The target is a PaaI family thioesterase from Eubacteriales.

Target sequence: MVDLNLLEAGNVWKFIGMEIVRNSEGRPGVQVINTNNLRQVYGAMHGGIISMAVDAAGAVVVNEHVGRDFAVSTVELKVNYLLPVIDSDIVVYAKIVKKGKRLMVTTVEVLDNMANIVAVGIVTYIVKPIDNSSK

Starting nanobody, numbered sequentially along the chain: QVQLVESGGGLVQAGDSLRLSCAASGRTVFIEAMGWFRQAPGKERERVASIEGTDDSTDYADSVKGRFTISRDNAKRTLYLQMNTLKPEDTAVYYCAAYGLRNKVYWGQGTQVTVSS

Predicted starting complex, target first:
Amino acid sequence: MVDLNLLEAGNVWKFIGMEIVRNSEGRPGVQVINTNNLRQVYGAMHGGIISMAVDAAGAVVVNEHVGRDFAVSTVELKVNYLLPVIDSDIVVYAKIVKKGKRLMVTTVEVLDNMANIVAVGIVTYIVKPIDNSSK
Amino acid sequence: QVQLVESGGGLVQAGDSLRLSCAASGRTVFIEAMGWFRQAPGKERERVASIEGTDDSTDYADSVKGRFTISRDNAKRTLYLQMNTLKPEDTAVYYCAAYGLRNKVYWGQGTQVTVSS
């Protein structure tokens, strides 16, 4: 199993309060607790925070799939915001829909605390071997 | 921090219908699914019906299939159980349940349903 704790240790993840979570079937996702610092001027969670969680959820699934010997980088991110997130956290799950040699494409659903779909996304990642020849 | 409050229980005759409601408040945690359980005197609590949060797929205990329908409103704030063709063996305290992450379950206080012959 890839060590996903490295993702959670990132300064940006800590700054926005993003953590890896698992549902009752063990499926990994990310959760962002909705603190006041994440709100846009009209009171809803900022769309940029939602987009970071979309990117993170896809990265979790891709890193778990490809393992420790590969680096994963985002190539493209598209998010459609469907409902405002007000007084709720988000939980975000991704699914790999294309497993190419170098490219992984994911679809992503963003859920509020009542599991309403509040955003959807498509994220493309490039995967590259990590050069660990001495290891 | 989720509070679940059931309502709609009562005393009815066999063959009658009853609709239970469960209002969820204090929504500070993620809820992946909700359901109804029941417990008759001297028996174990048993699952009656469940509904998944993401795709609204439903599942029912064999004893209630075709008679009971679980649903919720568009905002997913109220869970319902429509109980048709009630039988005396449906007599129980009915509990609303909400399923969080890591197998956490939140319970309501329960509402009594009594079905007389």

However plausible they look, all structures and binding effects here are computed, and none is measured.

## Candidate 1: L101Q

Leu101, in the binder's CDR3, packs against the target's Val21. If the swap L101Q is made, binding is likely to be far poorer, so the starting design remains the parent sequence, the best so far.

The model finds no reliable placement for this binder. Val21 offers a nonpolar surface, and glutamine's amide probably suits it less than leucine's branched hydrocarbon does.

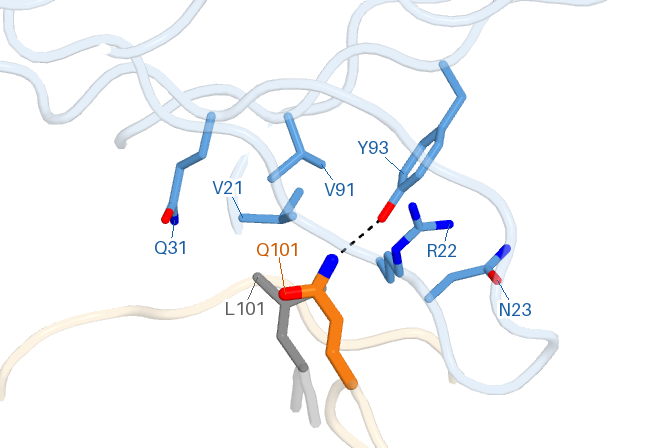
L101Q near target Val21, Val91 and Tyr93, with the old side chain in gray, the new one in orange and the target's residues in blue. In every panel, a dashed line is a polar contact in that particular model; the text follows the consensus of the predictions, so the two can differ.

## Candidate 2: R27V

Arg27, in CDR1, lies against the target's Met114 and hydrogen-bonds through its backbone to target Asn113. The expectation is that R27V strengthens binding, and the swap joins the parent sequence.

Val27 loses that hydrogen bond but packs against both Asn113 and Met114. Arginine's charge had no evident partner, and a hydrophobic side chain plausibly makes a better neighbor for methionine.

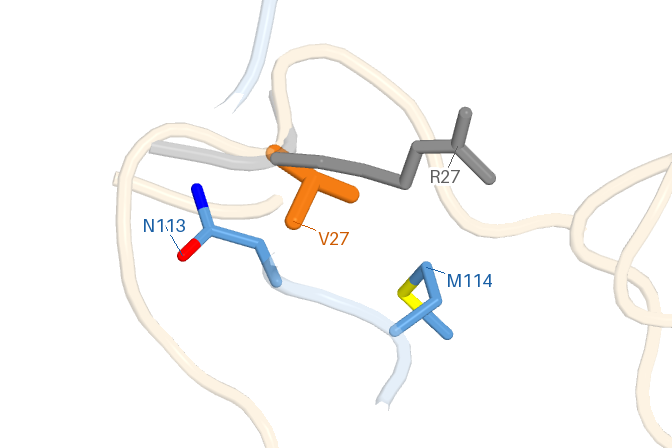
R27V beside target Asn113 and Met114.

## Candidate 3: F30A

The binder's Phe30, in CDR1, rests on target Val91, Leu111, Asn113 and Ala115, and its backbone hydrogen-bonds to Asn113. With F30A on the binder, predicted binding is sharply down against the parent sequence, which stays.

No dependable complex emerges. Cutting the ring back to a methyl group presumably leaves this largely hydrophobic patch uncovered, which suggests that Phe30 is an anchor.

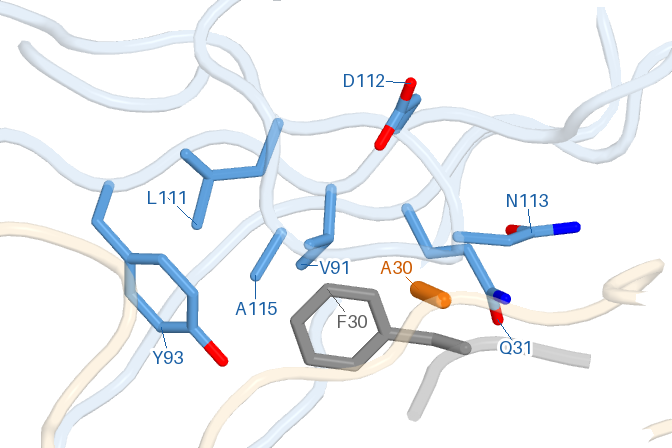
F30A facing target Val91, Leu111, Asn113 and Ala115.

## Candidate 4: G53I and R102K

Gly53, in CDR2, just grazes the target's Ala115, while Arg102, in CDR3, has no consistent partner on the target. Together, G53I and R102K leave the nanobody a much weaker binder in the prediction, and neither is kept.

The binding position becomes uncertain. Isoleucine adds bulk close to the target, whereas lysine preserves a charge, so crowding at position 53 is the natural suspect. A paired swap cannot establish that.

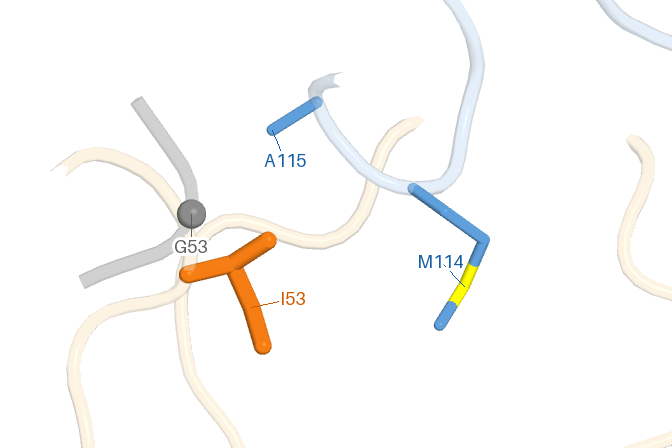
G53I next to target Met114 and Ala115.

## Candidate 5: G53R

Now only the binder's Gly53, at the edge of target Ala115, changes. As for G53R, the modelled nanobody ends up binding far worse than the parent sequence, and the swap is dropped.

Again there is no trustworthy placement, so a swap here can do the damage alone. Glycine takes little room and allows unusual backbone angles, and a large side chain could interfere with either property.

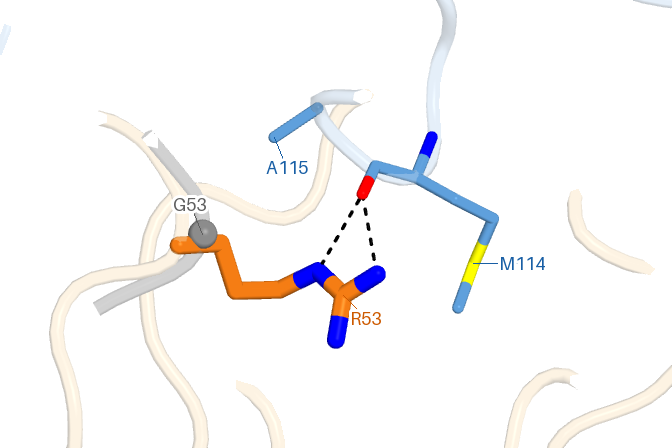
G53R next to target Met114 and Ala115.

## Candidate 6: F30Y and L101R

The binder's Phe30 covers the target patch around Val91 and Leu111, and its Leu101 covers target Val21. Introducing F30Y and L101R greatly decreases predicted affinity, and the parent sequence stands.

The model cannot settle on a complex. Both swaps bring polar groups to hydrophobic contacts, a hydroxyl in one case and a full charge in the other, but this candidate cannot divide the blame.

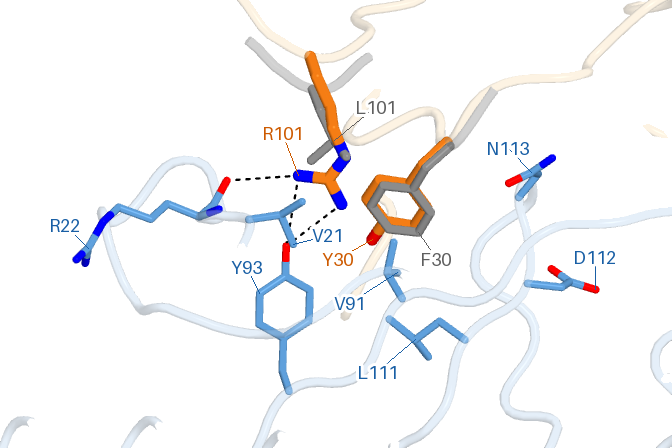
F30Y and L101R near target Val21, Val91, Leu111 and Asn113.

## Candidate 7: D55H

Asp55, in CDR2, makes no lasting contact with the target. If D55H is made, binding is likely to be better, so the parent sequence now carries R27V and D55H.

His55 hydrogen-bonds to the target's Glu109, and the neighboring binder residue Thr54 gains packing against target Ile117. Aspartate would tend to repel a glutamate, whereas histidine can donate a hydrogen bond to it. The gain may reflect both lost repulsion and the new bond.

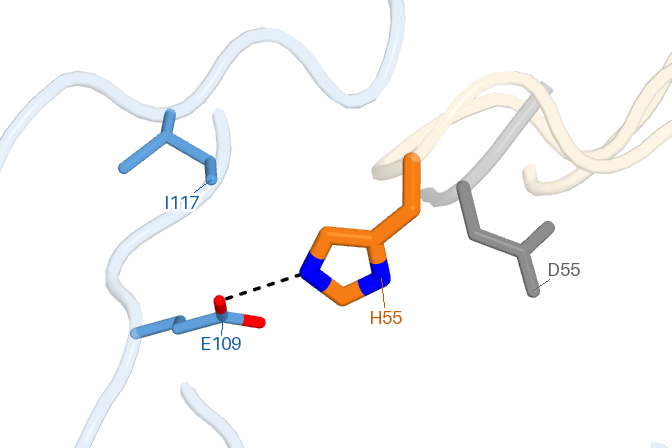
D55H with target Glu109 and Ile117.

## Candidate 8: T54N and L101E

Thr54, in CDR2, packs against target Ile117, and the binder's Leu101 against target Val21. The forecast is that T54N with L101E weakens binding severely, and both are discarded.

Asn54 packs against target Leu111 and Ile117 and hydrogen-bonds to Glu109, while His55 loses its own bond to that residue. Glu101 only skims target Val21, Val91 and Tyr93. Elsewhere on the binder, the backbone bond to target Asn113 passes from Phe30 to Val27, and Arg77 meets target Met114.

The new contacts evidently fail to compensate. A carboxylate on a hydrophobic surface is a likely cost, though Asn54 may also hurt by competing with His55.

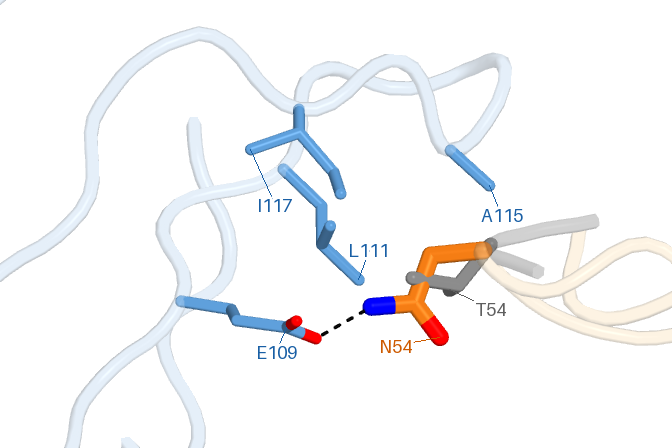
T54N among target Glu109, Leu111, Ala115 and Ile117.

## Candidate 9: F30M and E32N

The binder's Phe30 sits on the target's Val91 and Leu111 patch, and Glu32, also in CDR1, hydrogen-bonds to the side chain and backbone of target Ser24. With F30M and E32N on the binder, computed binding is far below that of the parent sequence, which is retained.

No convincing arrangement is found. Methionine is hydrophobic but lacks a flat, rigid ring, and asparagine is shorter than glutamate and uncharged. Either difference could matter.

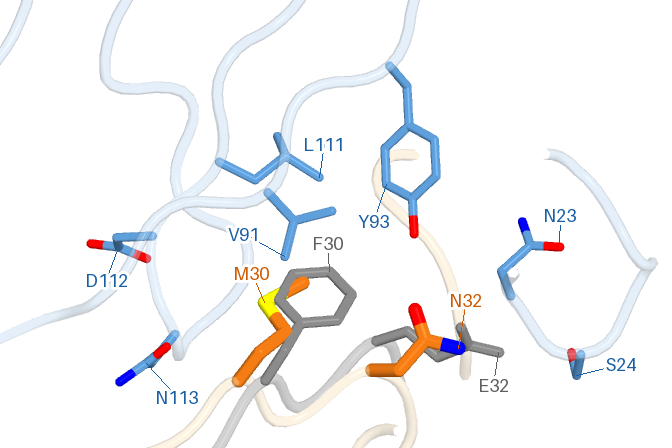
F30M and E32N near target Ser24, Val91, Leu111 and Asn113.

## Candidate 10: L101A

The binder's Leu101, still packed against target Val21, is now shortened. L101A is predicted to leave the nanobody a much weaker binder and is not carried forward.

The model again fails to place it with confidence. Alanine adds no polarity, so being nonpolar appears insufficient. Taken with the glutamine result, this suggests that the position needs both hydrophobicity and reach.

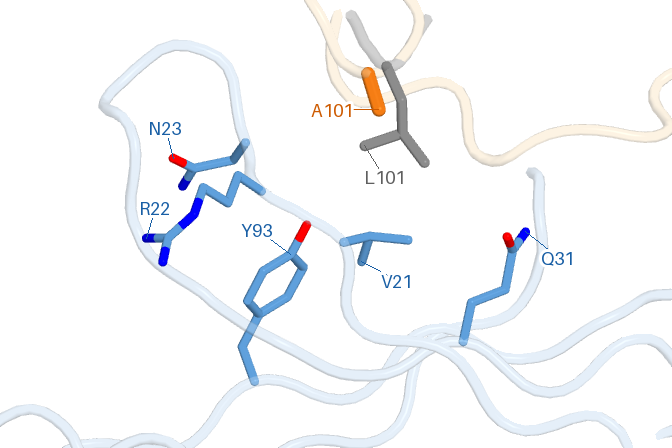
L101A near target Val21, Arg22 and Tyr93.

## Candidate 11: F30Y

This time the only swap is at the binder's Phe30, which contacts target Val91, Leu111, Asn113 and Ala115. As for F30Y, the nanobody is expected to end up binding worse, so phenylalanine stays.

Tyr30 keeps the same packing partners and the backbone hydrogen bond. Binder Thr54 gains contact with target Ala115, but His55 lets go of target Glu109. The ring seems to preserve the fit, while its hydroxyl may nudge the binder. The milder loss suggests that L101R contributed to the drop in candidate 6.

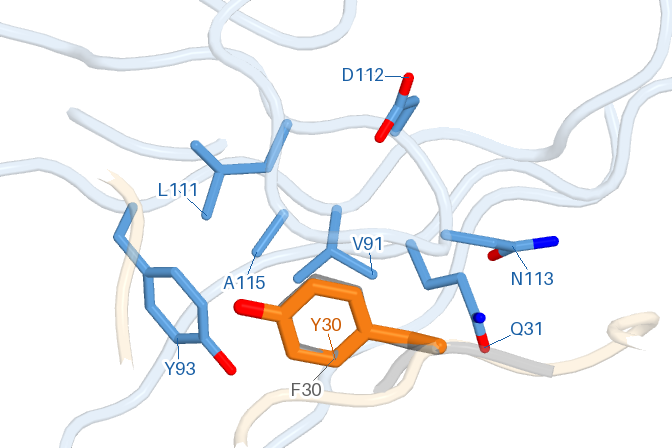
F30Y facing target Val91, Tyr93, Leu111, Asn113 and Ala115.

## Candidate 12: T28F

Thr28, in CDR1, has only glancing contact with the target's Asp89 and Asn113. Introducing T28F lowers the computed affinity by a large margin, and the parent sequence is unchanged.

Phe28 brushes the same residues just as lightly, and the bond from binder His55 to target Glu109 disappears. The ring finds no new packing, but the local contacts do not explain so large a loss.

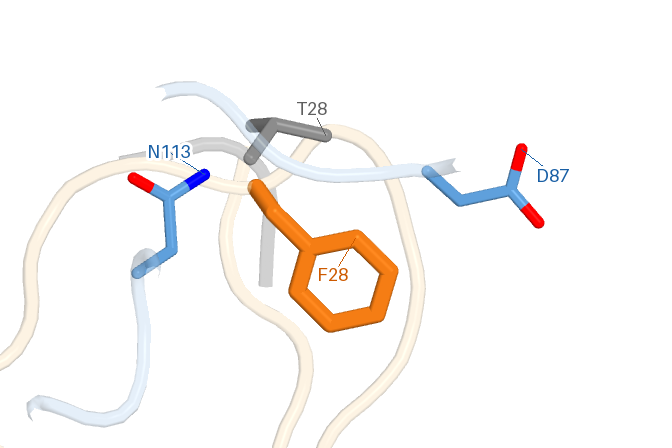
T28F near target Asp87 and Asn113.

## Candidate 13: E32Y

The binder's Glu32 hydrogen-bonds to both the side chain and the backbone of target Ser24. If E32Y is made, binding is likely to be poorer, so the swap is set aside.

Tyr32 makes only faint contact with target Ser24 and Ala115, and the hydrogen bonds are gone. A carboxylate can accept bonds from a hydroxyl and a backbone amide at once, an arrangement that a bulky phenol probably cannot copy.

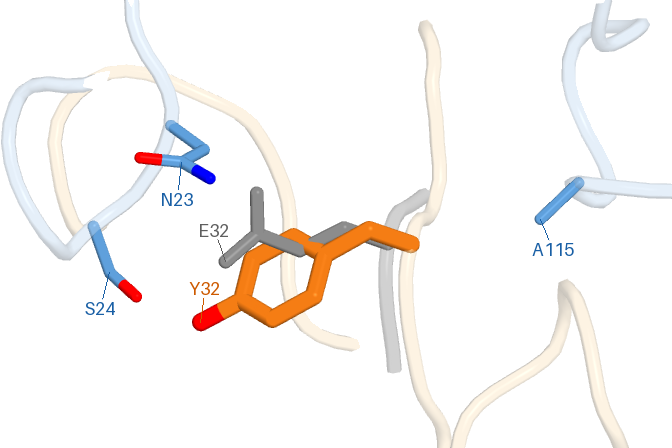
E32Y near target Asn23, Ser24 and Ala115.

## Candidate 14: G53P

In the current parent sequence, Gly53 lightly touches target Met114 and Ala115. The prediction is that G53P weakens binding, and glycine is kept.

Pro53 makes the same marginal contacts, so these do not account for the decline. Compact proline does less harm than arginine did, consistent with limited room, though its rigid backbone may still strain CDR2.

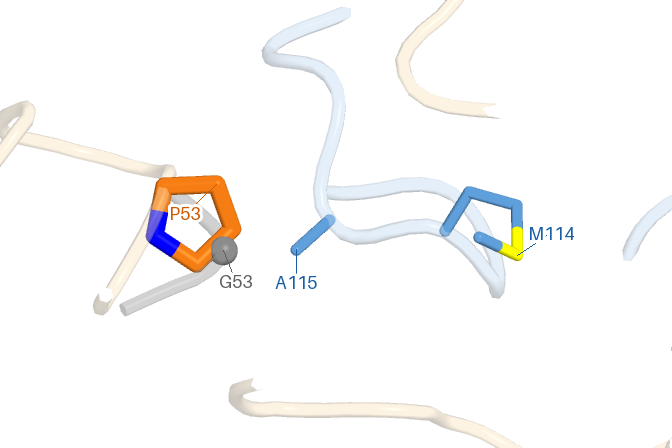
G53P next to target Met114 and Ala115.

## Candidate 15: V27F and I31V

In CDR1, Val27 now packs against target Met114, and Ile31 forms a backbone-to-backbone hydrogen bond with target Asn113. With V27F and I31V on the binder, predicted binding is up, and both enter the parent sequence.

Phe27 packs against Asn113 and Met114 and recovers the backbone bond to Asn113 that arginine once made. Val31 keeps its predecessor's bond, and binder Thr54 gains one to the backbone of target Ala115. Aromatic rings often pair well with methionine, but neither swap is tested alone, so the credit belongs to the pair.

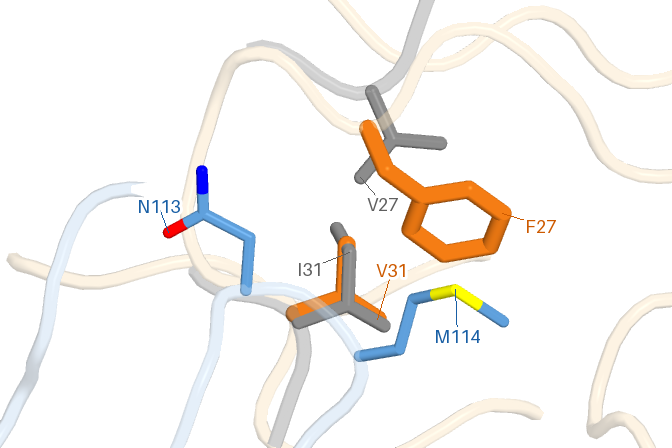
V27F and I31V beside target Asn113 and Met114.

## Candidate 16: E32D

The binder's Glu32 now packs against target Asn23 as well as bonding to the side chain and backbone of Ser24. E32D leaves the nanobody a weaker binder in the model and is not adopted.

Asp32 holds only the bond to the Ser24 backbone. Binder Thr54 loses its bond to target Ala115, although Phe30 picks up target Tyr93 and Arg77 picks up target Met114. Since the charge is the same, glutamate's extra methylene probably supplies necessary reach.

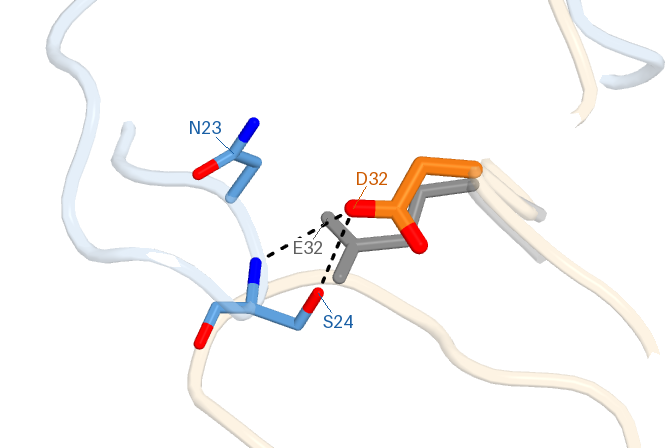
E32D beside target Asn23 and Ser24.

## Candidate 17: R102Q

Arg102, in CDR3, now comes just within touching distance of the target's Glu19. As for R102Q, the nanobody is predicted to end up binding worse, so arginine remains.

Gln102 forms a backbone-to-backbone hydrogen bond with target Arg22, yet an added bond does not guarantee a gain. Removing the positive charge may sacrifice a loose attraction to Glu19, though such light contact makes this explanation tentative.

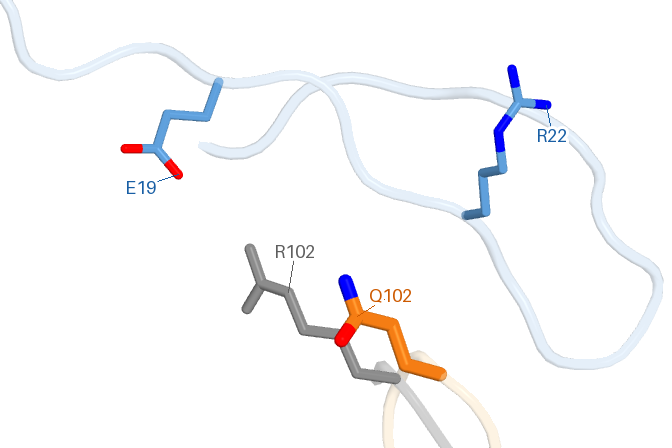
R102Q near target Glu19 and Arg22.

## The resulting design

The best design overall is candidate 15: QVQLVESGGGLVQAGDSLRLSCAASGFTVFVEAMGWFRQAPGKERERVASIEGTHDSTDYADSVKGRFTISRDNAKRTLYLQMNTLKPEDTAVYYCAAYGLRNKVYWGQGTQVTVSS

Relative to the start it carries R27F, I31V and D55H. It is predicted to bind far better than the starting nanobody, and its modelled interface is of moderate confidence.

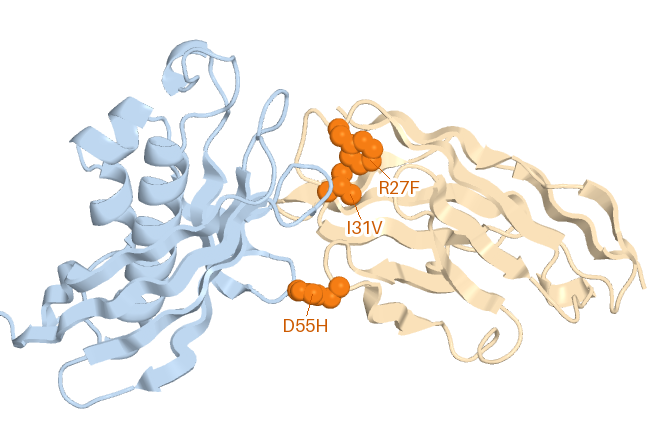
The whole final complex, with the target in pale blue, the binder in pale orange and the side chains that differ from the start as orange spheres.

## What this target wants

The predictions favor hydrophobic side chains of the right size at the main packing sites. On the binder, that means phenylalanine at position 30 over target Val91, Leu111 and Ala115, leucine at 101 against target Val21, and a nonpolar residue at 27 beside target Met114, where the best design has phenylalanine.

Around these, the models favor well-placed hydrogen bonds. The backbones of binder residues 27, 30 and 31 engage target Asn113. Glu32 has the length to reach target Ser24 fully, and His55 suits the acidic target Glu109 better than aspartate does. Thr54 packs against target Leu111 and Ile117 and, like the framework residue Lys76, bonds to the backbone of target Ala115.

The predictions disfavor shrinking the binder's Phe30 or Leu101, making either more polar, and replacing Glu32 with a shorter or aromatic residue. They also favor keeping Gly53, Thr28 and Arg102, which hardly touch the target: light contact does not make a position free to change.